The starting design was a nanobody with no well-defined position on its target, a carrier domain-containing protein from Actinomycetes. All structures and binding outcomes described here came from computed models of the complex, not from measurement.

Target sequence: MSENDRVLVDALTDLVRRTAYQICGEQPGVPQPEQLSDLDSFSVVQVLLELEKSTELMLLEELGSFRGSTFEELAENIVEIARDRNATPELAGRVRDLASSDQAPSA

Starting nanobody: QVQLVESGGRLVQTGGSLRLSCAASGDTSDIDLMGWFRQAPGKEREFVAAIFWRSGITYYADSVAGRFTISRDNAKNTVALQMNSLKPEDTAIYYCAAMEYFGAGGFNIYWGQGTQVTVSS

Folding the sequences together gives this model.
């Protein structure tokens, strides 16, 4: 658990949360989730598909088994997938670019 | 542990029809969602259709809505995909998927080996 991995996990957690909000917000009558386990199976699949586009990782294929309930736990698994593919620099760059476009800079 | 076996993929003409089938075996008691995905050569795997196992509620990708129908037979643990008005862009390996979803959080996703569908002009 390097310092760089902690920063990446935190940024990716925000991306995961925002993606879950988007997917649920597009569905009539589906409440905003507090955590990943609040989503139904279809919403989880749609979140993973959207995250595949954002991260360019094959998440549906690589997340054969997941044990967790929070956005952070999913983000940790995505970072592991990126590490196994030697793709953490690319993931960090994409997540940083997405976070910058959606957030007002503090400094 | 769940095993999925697809069948029914073959060569068909544009405008034709084809029915894919997927049989689930093993410990299927916790399956919540079953569906179909497809992957054309050099492209990302994409969602095609899904069905909630108990409620029967269905979902379709925009690209197949109105042409494809997903259905289930709970007694036989099978799901089928009826594909009508086929187009060359429907050419892909079609994968059956099943998802177990646990109340305390977490999930398992199982994949079949795939069945090739080829739509010729």
């Amino acid at each position: 658990m390097s310092e760089n991995d902690r920063v990446l996990v935190d940024a990716l957690t925000d991306l995961v949360r925002r993606t879950a909000y988007q997917i649920c917000g597009e569905q009539p009558g589906v409440p905003q989730p507090e955590q990943l386990s609040d989503l139904d199976s279809f919403s989880v699949v749609q979140v993973l598909l959207e995250l595949e586009k954002s991260t360019e990782l094959m998440l549906l294929e690589e997340l054969g088994s997941f044990r967790g309930s929070t956005f952070e736990e999913l983000a940790e698994n995505i970072v592991e997938i990126a590490r196994d593919r030697n793709a953490t620099p690319e993931l960090a760059g994409r997540v940083r670019d997405l976070a910058s476009s959606d957030q007002a800079p503090s400094a | 542990q769940v095993q999925l076996v697809e069948s029914g993929g073959r060569l068909v003409q544009t405008g034709g029809s084809l029915r894919l089938s997927c049989a689930a075996s093993g410990d299927t008691s916790d399956i919540d969602l079953m569906g179909w995905f497809r992957q054309a050569p050099g492209k990302e795997r994409e969602f095609v259709a899904a069905i909630f196992w108990r409620s029967g509620i269905t979902y379709y990708a925009d690209s197949v809505a109105g042409r494809f129908t997903i259905s289930r037979d709970n007694a036989k643990n099978t799901v089928a995909l009826q594909m009508n008005s086929l187009k060359p862009e429907d050419t892909a390996i079609y994968y059956c998927a099943a998802m177990e979803y646990f109340g305390a959080g977490g999930f398992n996703i199982y994949w079949g080996q795939g069945t090739q569908v080829t739509v010729s002009s």

Residues are numbered sequentially along each chain, not by an antibody scheme. Each change was made to the current lead, the best design up to that point.

The first design carried p.Phe107Tyr in CDR3, where the phenylalanine had no assignable partners. Its predicted effect on binding was unfavorable. The nanobody still had no settled position, so contacts could not explain the cost of the added hydroxyl.

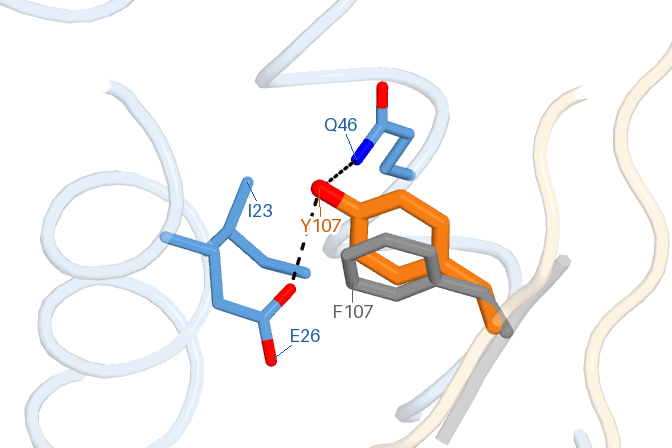
The p.Phe107Tyr site near target Ile23, Glu26 and Gln46, with the earlier binder laid onto the new pose (old side chain gray, new orange, target residues blue). Here and below, any dashes link polar atoms that lie close in one sampled model; the discussion ignores those that don't recur across predictions.

In CDR1, p.Asp32Tyr replaced an acid, also without known partners, with a large aromatic. Predicted binding was judged worse than that of the starting design. No reliable arrangement emerged to suggest why.

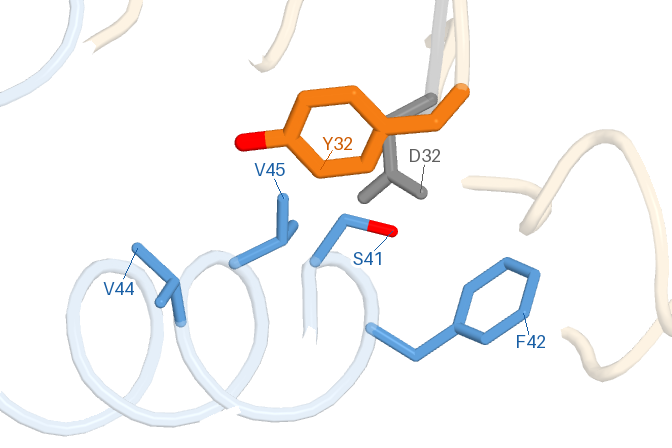
The p.Asp32Tyr site, overlaid in the new pose, with target Ser41, Phe42, Val44 and Val45.

In CDR2, p.Phe52Trp enlarged another ring whose contacts were undefined. Against the starting design, it was predicted to lose on binding. The placement stayed uncertain, and phenylalanine was retained.

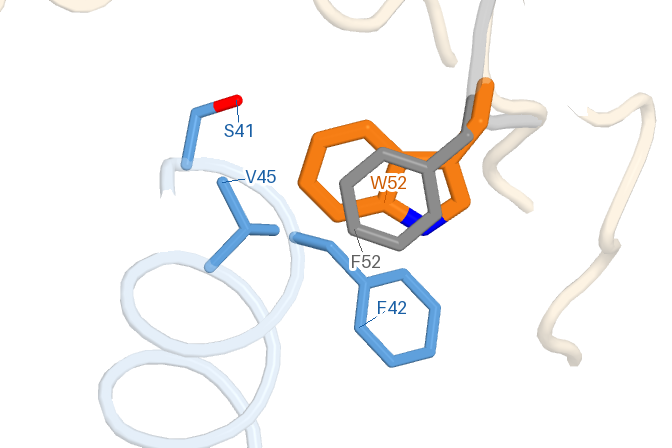
The p.Phe52Trp site, overlaid in the new pose, with target Ser41, Phe42 and Val45.

The change p.Gly106Phe added a ring at a CDR3 glycine with no established contacts. It was expected to strengthen the complex, and this design became the current lead. The nanobody now had a defined position, with Phe106 against target Arg67 and Gly68. The added surface, or the reduced freedom of the backbone, may have helped CDR3 settle on this target loop.

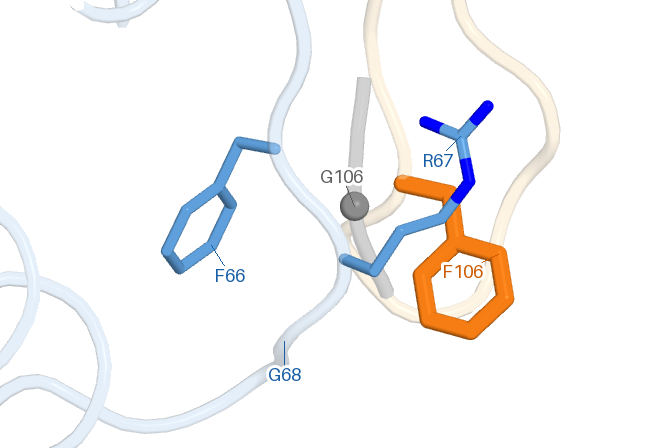
The p.Gly106Phe site with target Phe66, Arg67 and Gly68.

Next, p.Tyr101Trp replaced a CDR3 tyrosine that hydrogen-bonded to the backbone of target Leu39. The modelled effect was weaker binding, and tyrosine stayed. The variant could no longer be placed reliably, perhaps because an indole could not reproduce the bond available to the tyrosine hydroxyl.

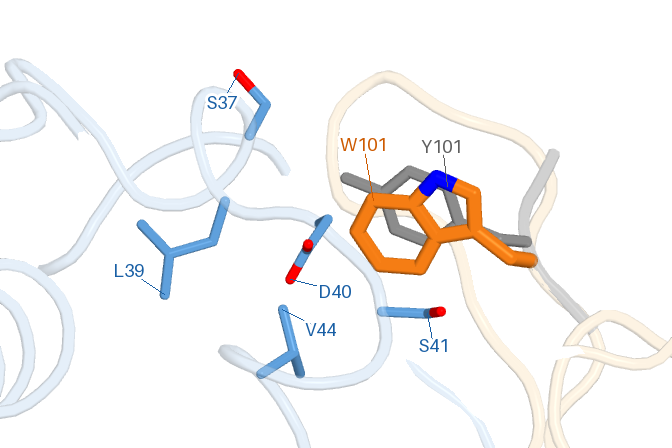
The p.Tyr101Trp site with target Leu39, Asp40, Ser41 and Val44.

The change p.Phe52Lys put a flexible cation in place of a ring that lay against target Asp40 and Phe42. Predicted binding strength grew greatly, making this the current lead. Lys52 formed a salt bridge with target Asp40, whose carboxylate was probably better served by an opposite charge than by a nonpolar neighbor.

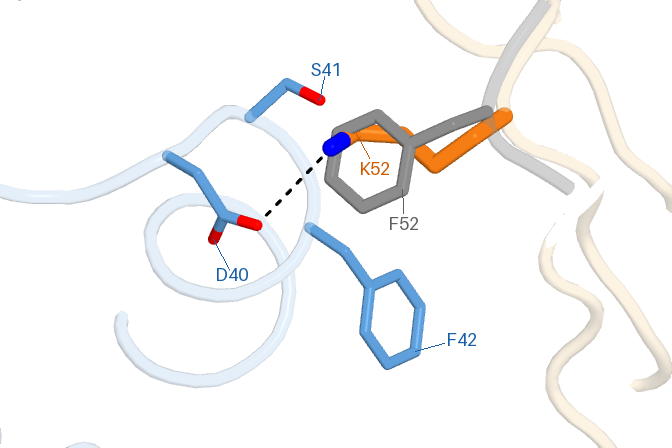
The p.Phe52Lys site with target Asp40, Ser41 and Phe42.

Also in CDR2, p.Tyr59Ser shortened a residue that rested on target Phe42. The computed verdict on binding was unfavorable, and the change was dropped. Serine still touched Phe42, but binder Phe47 lost its contact with that ring, while binder Lys52 leaned on it and gave up the salt bridge. The tyrosine's bulk seemed to keep its neighbors in place.

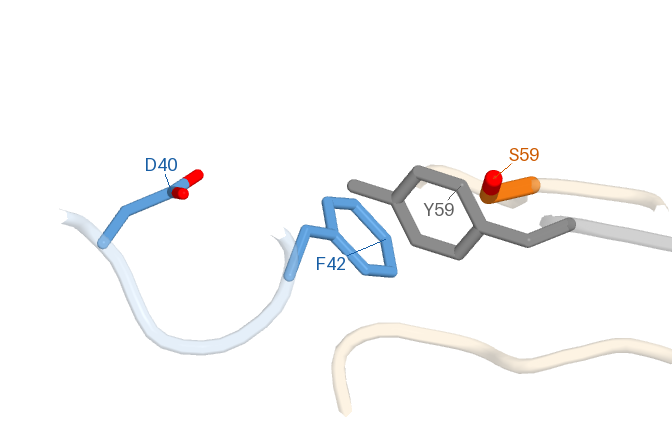
The p.Tyr59Ser site with target Asp40 and Phe42.

The change p.Phe107Gly removed a ring nestled among target Val44, Leu48 and Phe66, at a residue that also shared a backbone hydrogen bond with Phe66. Modelled binding was judged far worse than the current lead's. Glycine only grazed target Gly64 and Ser65, and binder Phe106 left Arg67 and Gly68 for Val44. Binder Leu33 and Phe37 gained contact with target Val45, but apparently could not compensate for a lost hydrophobic anchor.

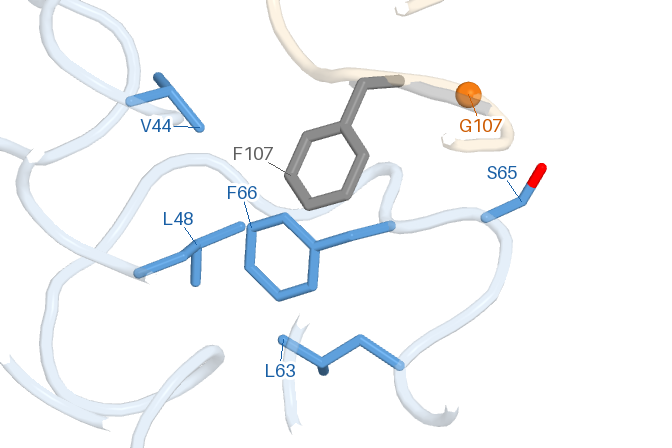
The p.Phe107Gly site with target Val44, Leu48, Leu63, Ser65 and Phe66.

With p.Phe107Ser, the same ring in the same nonpolar cluster gave way to a small polar group. Against the current lead, it was predicted to lose heavily, so phenylalanine remained. Serine merely brushed target Gly64, Phe66 and Arg67, and binder Phe106 shifted onto target Leu36 and Val44. The resemblance to the glycine result pointed to missing bulk more than to added flexibility.

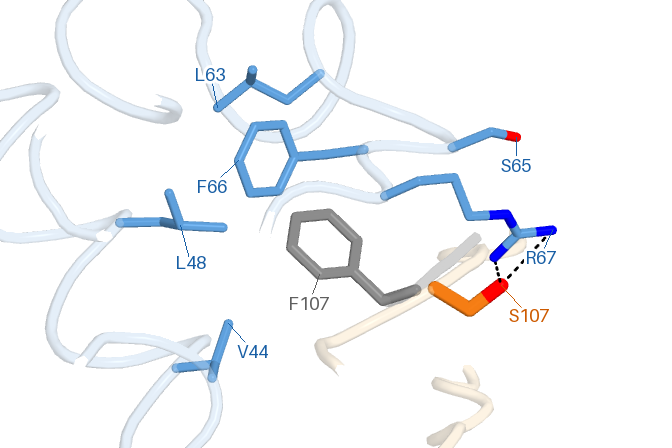
The p.Phe107Ser site with target Val44, Leu48, Phe66 and Arg67.

The adjacent change p.Asn108Leu replaced an amide in faint contact with target Gly64 and Ser65. It was expected to weaken the complex and was not kept. Leucine pressed against Ser65, while binder Phe106 lost target Gly68. A side chain unable to form hydrogen bonds was probably a poor match for this polar stretch of loop.

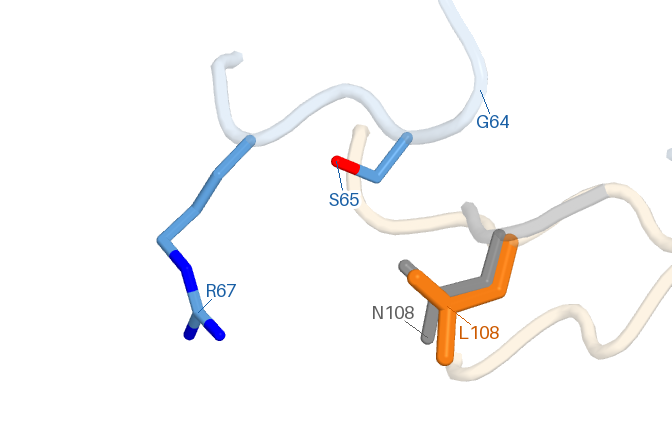
The p.Asn108Leu site with target Gly64, Ser65 and Arg67.

The change p.Phe107Trp enlarged the ring that met target Val44, Leu48 and Phe66. The predicted effect was stronger binding, and the design became the current lead. Tryptophan kept those contacts and the backbone bond to Phe66, reached target Leu36, and hydrogen-bonded to the backbone of target Leu63. Binder Gly105 and Asn108 gained hydrogen bonds to target Gly68 and Ser65, respectively, although binder Phe106 no longer touched Gly68. The indole plausibly filled the hollow more completely while supplying a well-placed NH donor.

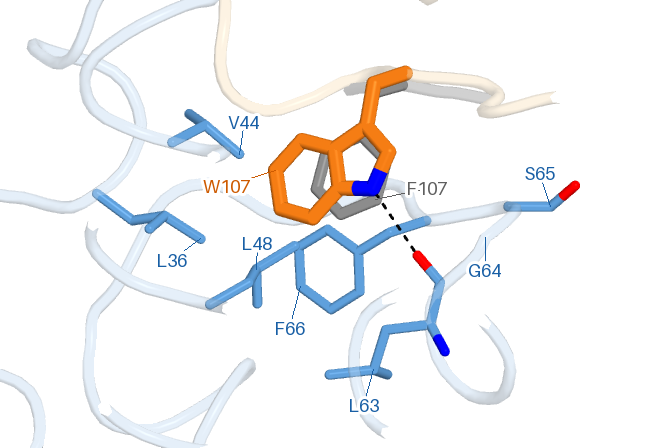
The p.Phe107Trp site with target Leu36, Val44, Leu48, Leu63 and Phe66.

Further along CDR3, p.Ile109Leu altered a residue that lay against target Gly64 and shared a backbone hydrogen bond with it. Predicted binding strength persisted at about the same level, and isoleucine was retained. Both interactions survived, and binder Phe37 gained contact with target Val45. An interaction made largely through the backbone was presumably indifferent to the branching of these isomers.

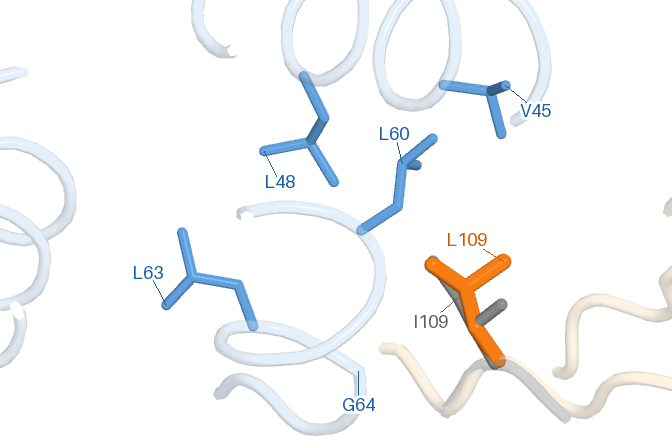
The p.Ile109Leu site with target Val45, Leu48, Leu60, Leu63 and Gly64.

The change p.Lys52Arg exchanged the cation paired with target Asp40 for a longer, broader one. The prediction for binding was strongly unfavorable, and lysine stayed. Arginine found no lasting partner, though binder Phe37 picked up target Val45. Positive charge alone appeared insufficient, and the reach and shape of lysine probably mattered too.

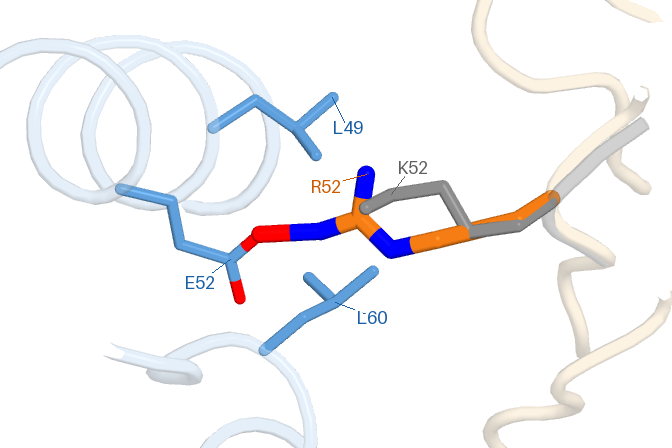
The p.Lys52Arg site, overlaid in the new pose, with target Leu49, Glu52 and Leu60.

The change p.Asp32Tyr was then made in the current lead, where the aspartate hydrogen-bonded to target Ser41. Computed binding was judged far worse, and the change was discarded. The complex lost its defined arrangement, suggesting that a bulky phenol could not stand in for a compact acceptor beside that serine.

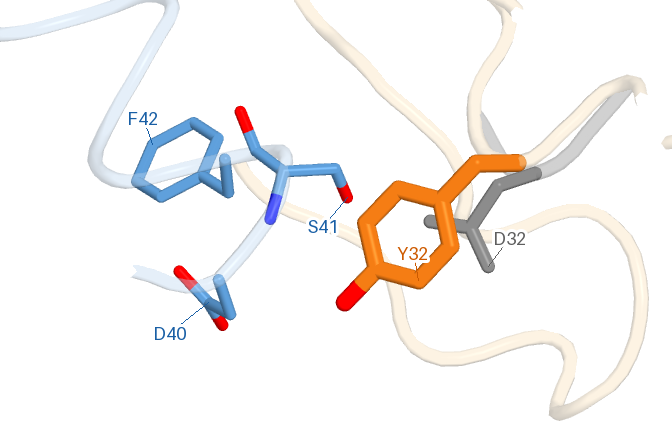
The p.Asp32Tyr variant laid onto the earlier pose, with target Asp40, Ser41 and Phe42.

With p.Lys52Trp, a large neutral ring replaced the salt-bridge partner of target Asp40. Against the current lead, it was predicted to lose by a wide margin. No dependable placement remained. Loss of the charge pair and added bulk were both plausible causes, since tryptophan had also fared worse than phenylalanine here.

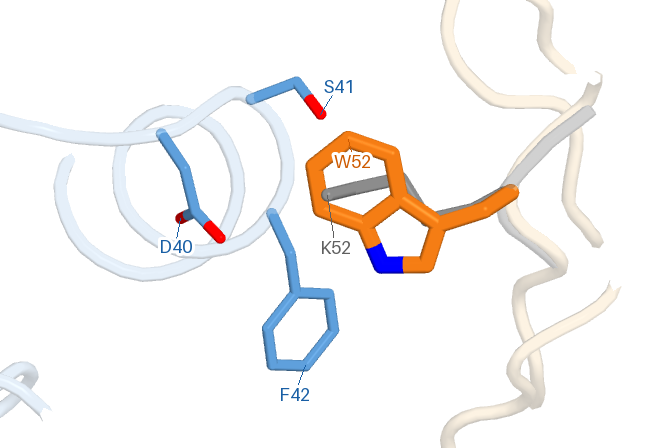
The p.Lys52Trp variant laid onto the earlier pose, with target Asp40, Ser41 and Phe42.

The change p.Phe106Gly restored the original glycine, removing a ring that now rested only on target Arg67. It was expected to strengthen the complex, and the design became the current lead. Glycine made only glancing contact with target Phe66, Arg67 and Gly68, and binder Gly105 lost its bond to Gly68. However, binder Asn108 and the backbone of Trp107 both gained hydrogen bonds to Arg67. With Lys52 and Trp107 in place on the nanobody, the once helpful ring may have become an obstacle to these polar contacts.

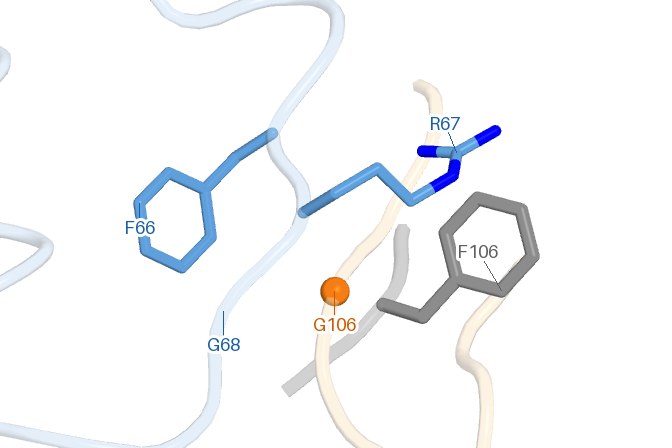
The p.Phe106Gly site with target Phe66, Arg67 and Gly68.

The change p.Gly106Arg placed a long cation where glycine skimmed target residues 66 to 68. The modelled effect was much weaker binding, so glycine was kept. The new side chain lay against target Arg67, and binder Ile109 lost its packing against target Gly64. Repulsion between the arginines, or distortion of CDR3, could account for the penalty.

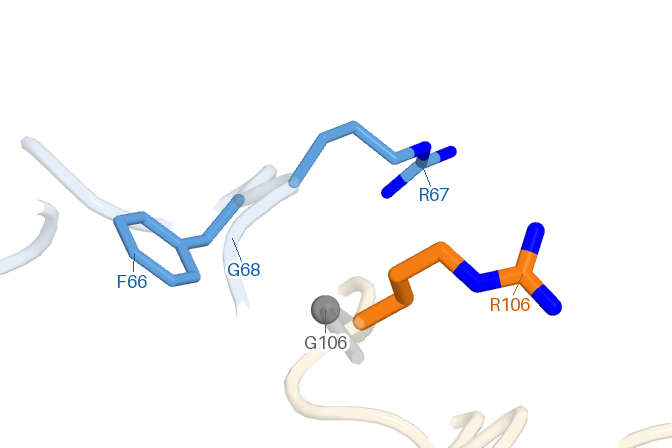
The p.Gly106Arg site with target Phe66, Arg67 and Gly68.

The best design overall differed from the start only by p.Phe52Lys and p.Phe107Trp. It had a confidently modelled interface and was predicted to bind far better than the starting nanobody.

Final nanobody: QVQLVESGGRLVQTGGSLRLSCAASGDTSDIDLMGWFRQAPGKEREFVAAIKWRSGITYYADSVAGRFTISRDNAKNTVALQMNSLKPEDTAIYYCAAMEYFGAGGWNIYWGQGTQVTVSS

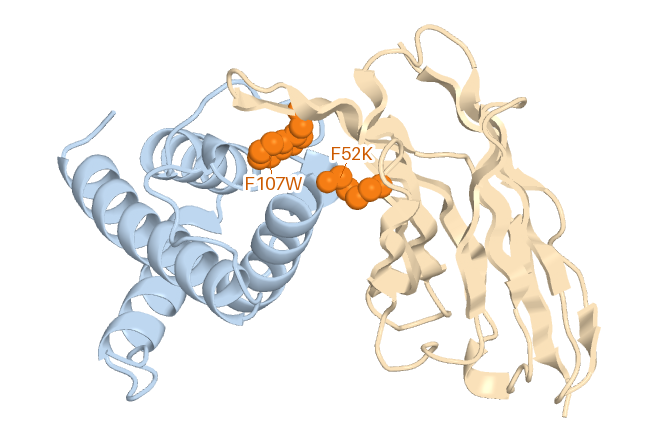
The whole final complex, with the target pale blue, the binder pale orange, and the side chains from p.Phe52Lys and p.Phe107Trp as orange spheres.

Taken together, the predictions favored a large aromatic anchor bordered by well-matched polar contacts. Tryptophan served best at binder position 107, lying among target Leu36, Val44, Leu48, Phe66 and Leu74 and bonding to the backbone of Leu63. With that anchor present, the neighboring target loop was best met by glycine at binder position 106, a hydrogen-bonding asparagine at 108 facing Ser65 and Arg67, and isoleucine or leucine at 109 facing Gly64. A second polar patch paired binder Lys52 with target Asp40, binder Asp32 with target Ser41, and binder Tyr101 with the backbone of target Leu39.

Binder Leu33, Phe47, Ala50 and Tyr59 surrounded target Phe42, and binder Met99 covered target Val44 and Val45. From the framework, Phe37 and Trp111 met target Leu60, while Arg45 formed salt bridges with target Glu52 and Glu61. Of these supporting residues only Tyr59 was varied, so the preferences of the others remained untested.

The models argued against small residues at binder positions 107 and 59, arginine or tryptophan at 52, tyrosine at 32, tryptophan at 101, leucine at 108, and arginine at 106 beside target Arg67. They favored a ring at 106 in the starting nanobody, but no side chain there once Lys52 and Trp107 were present.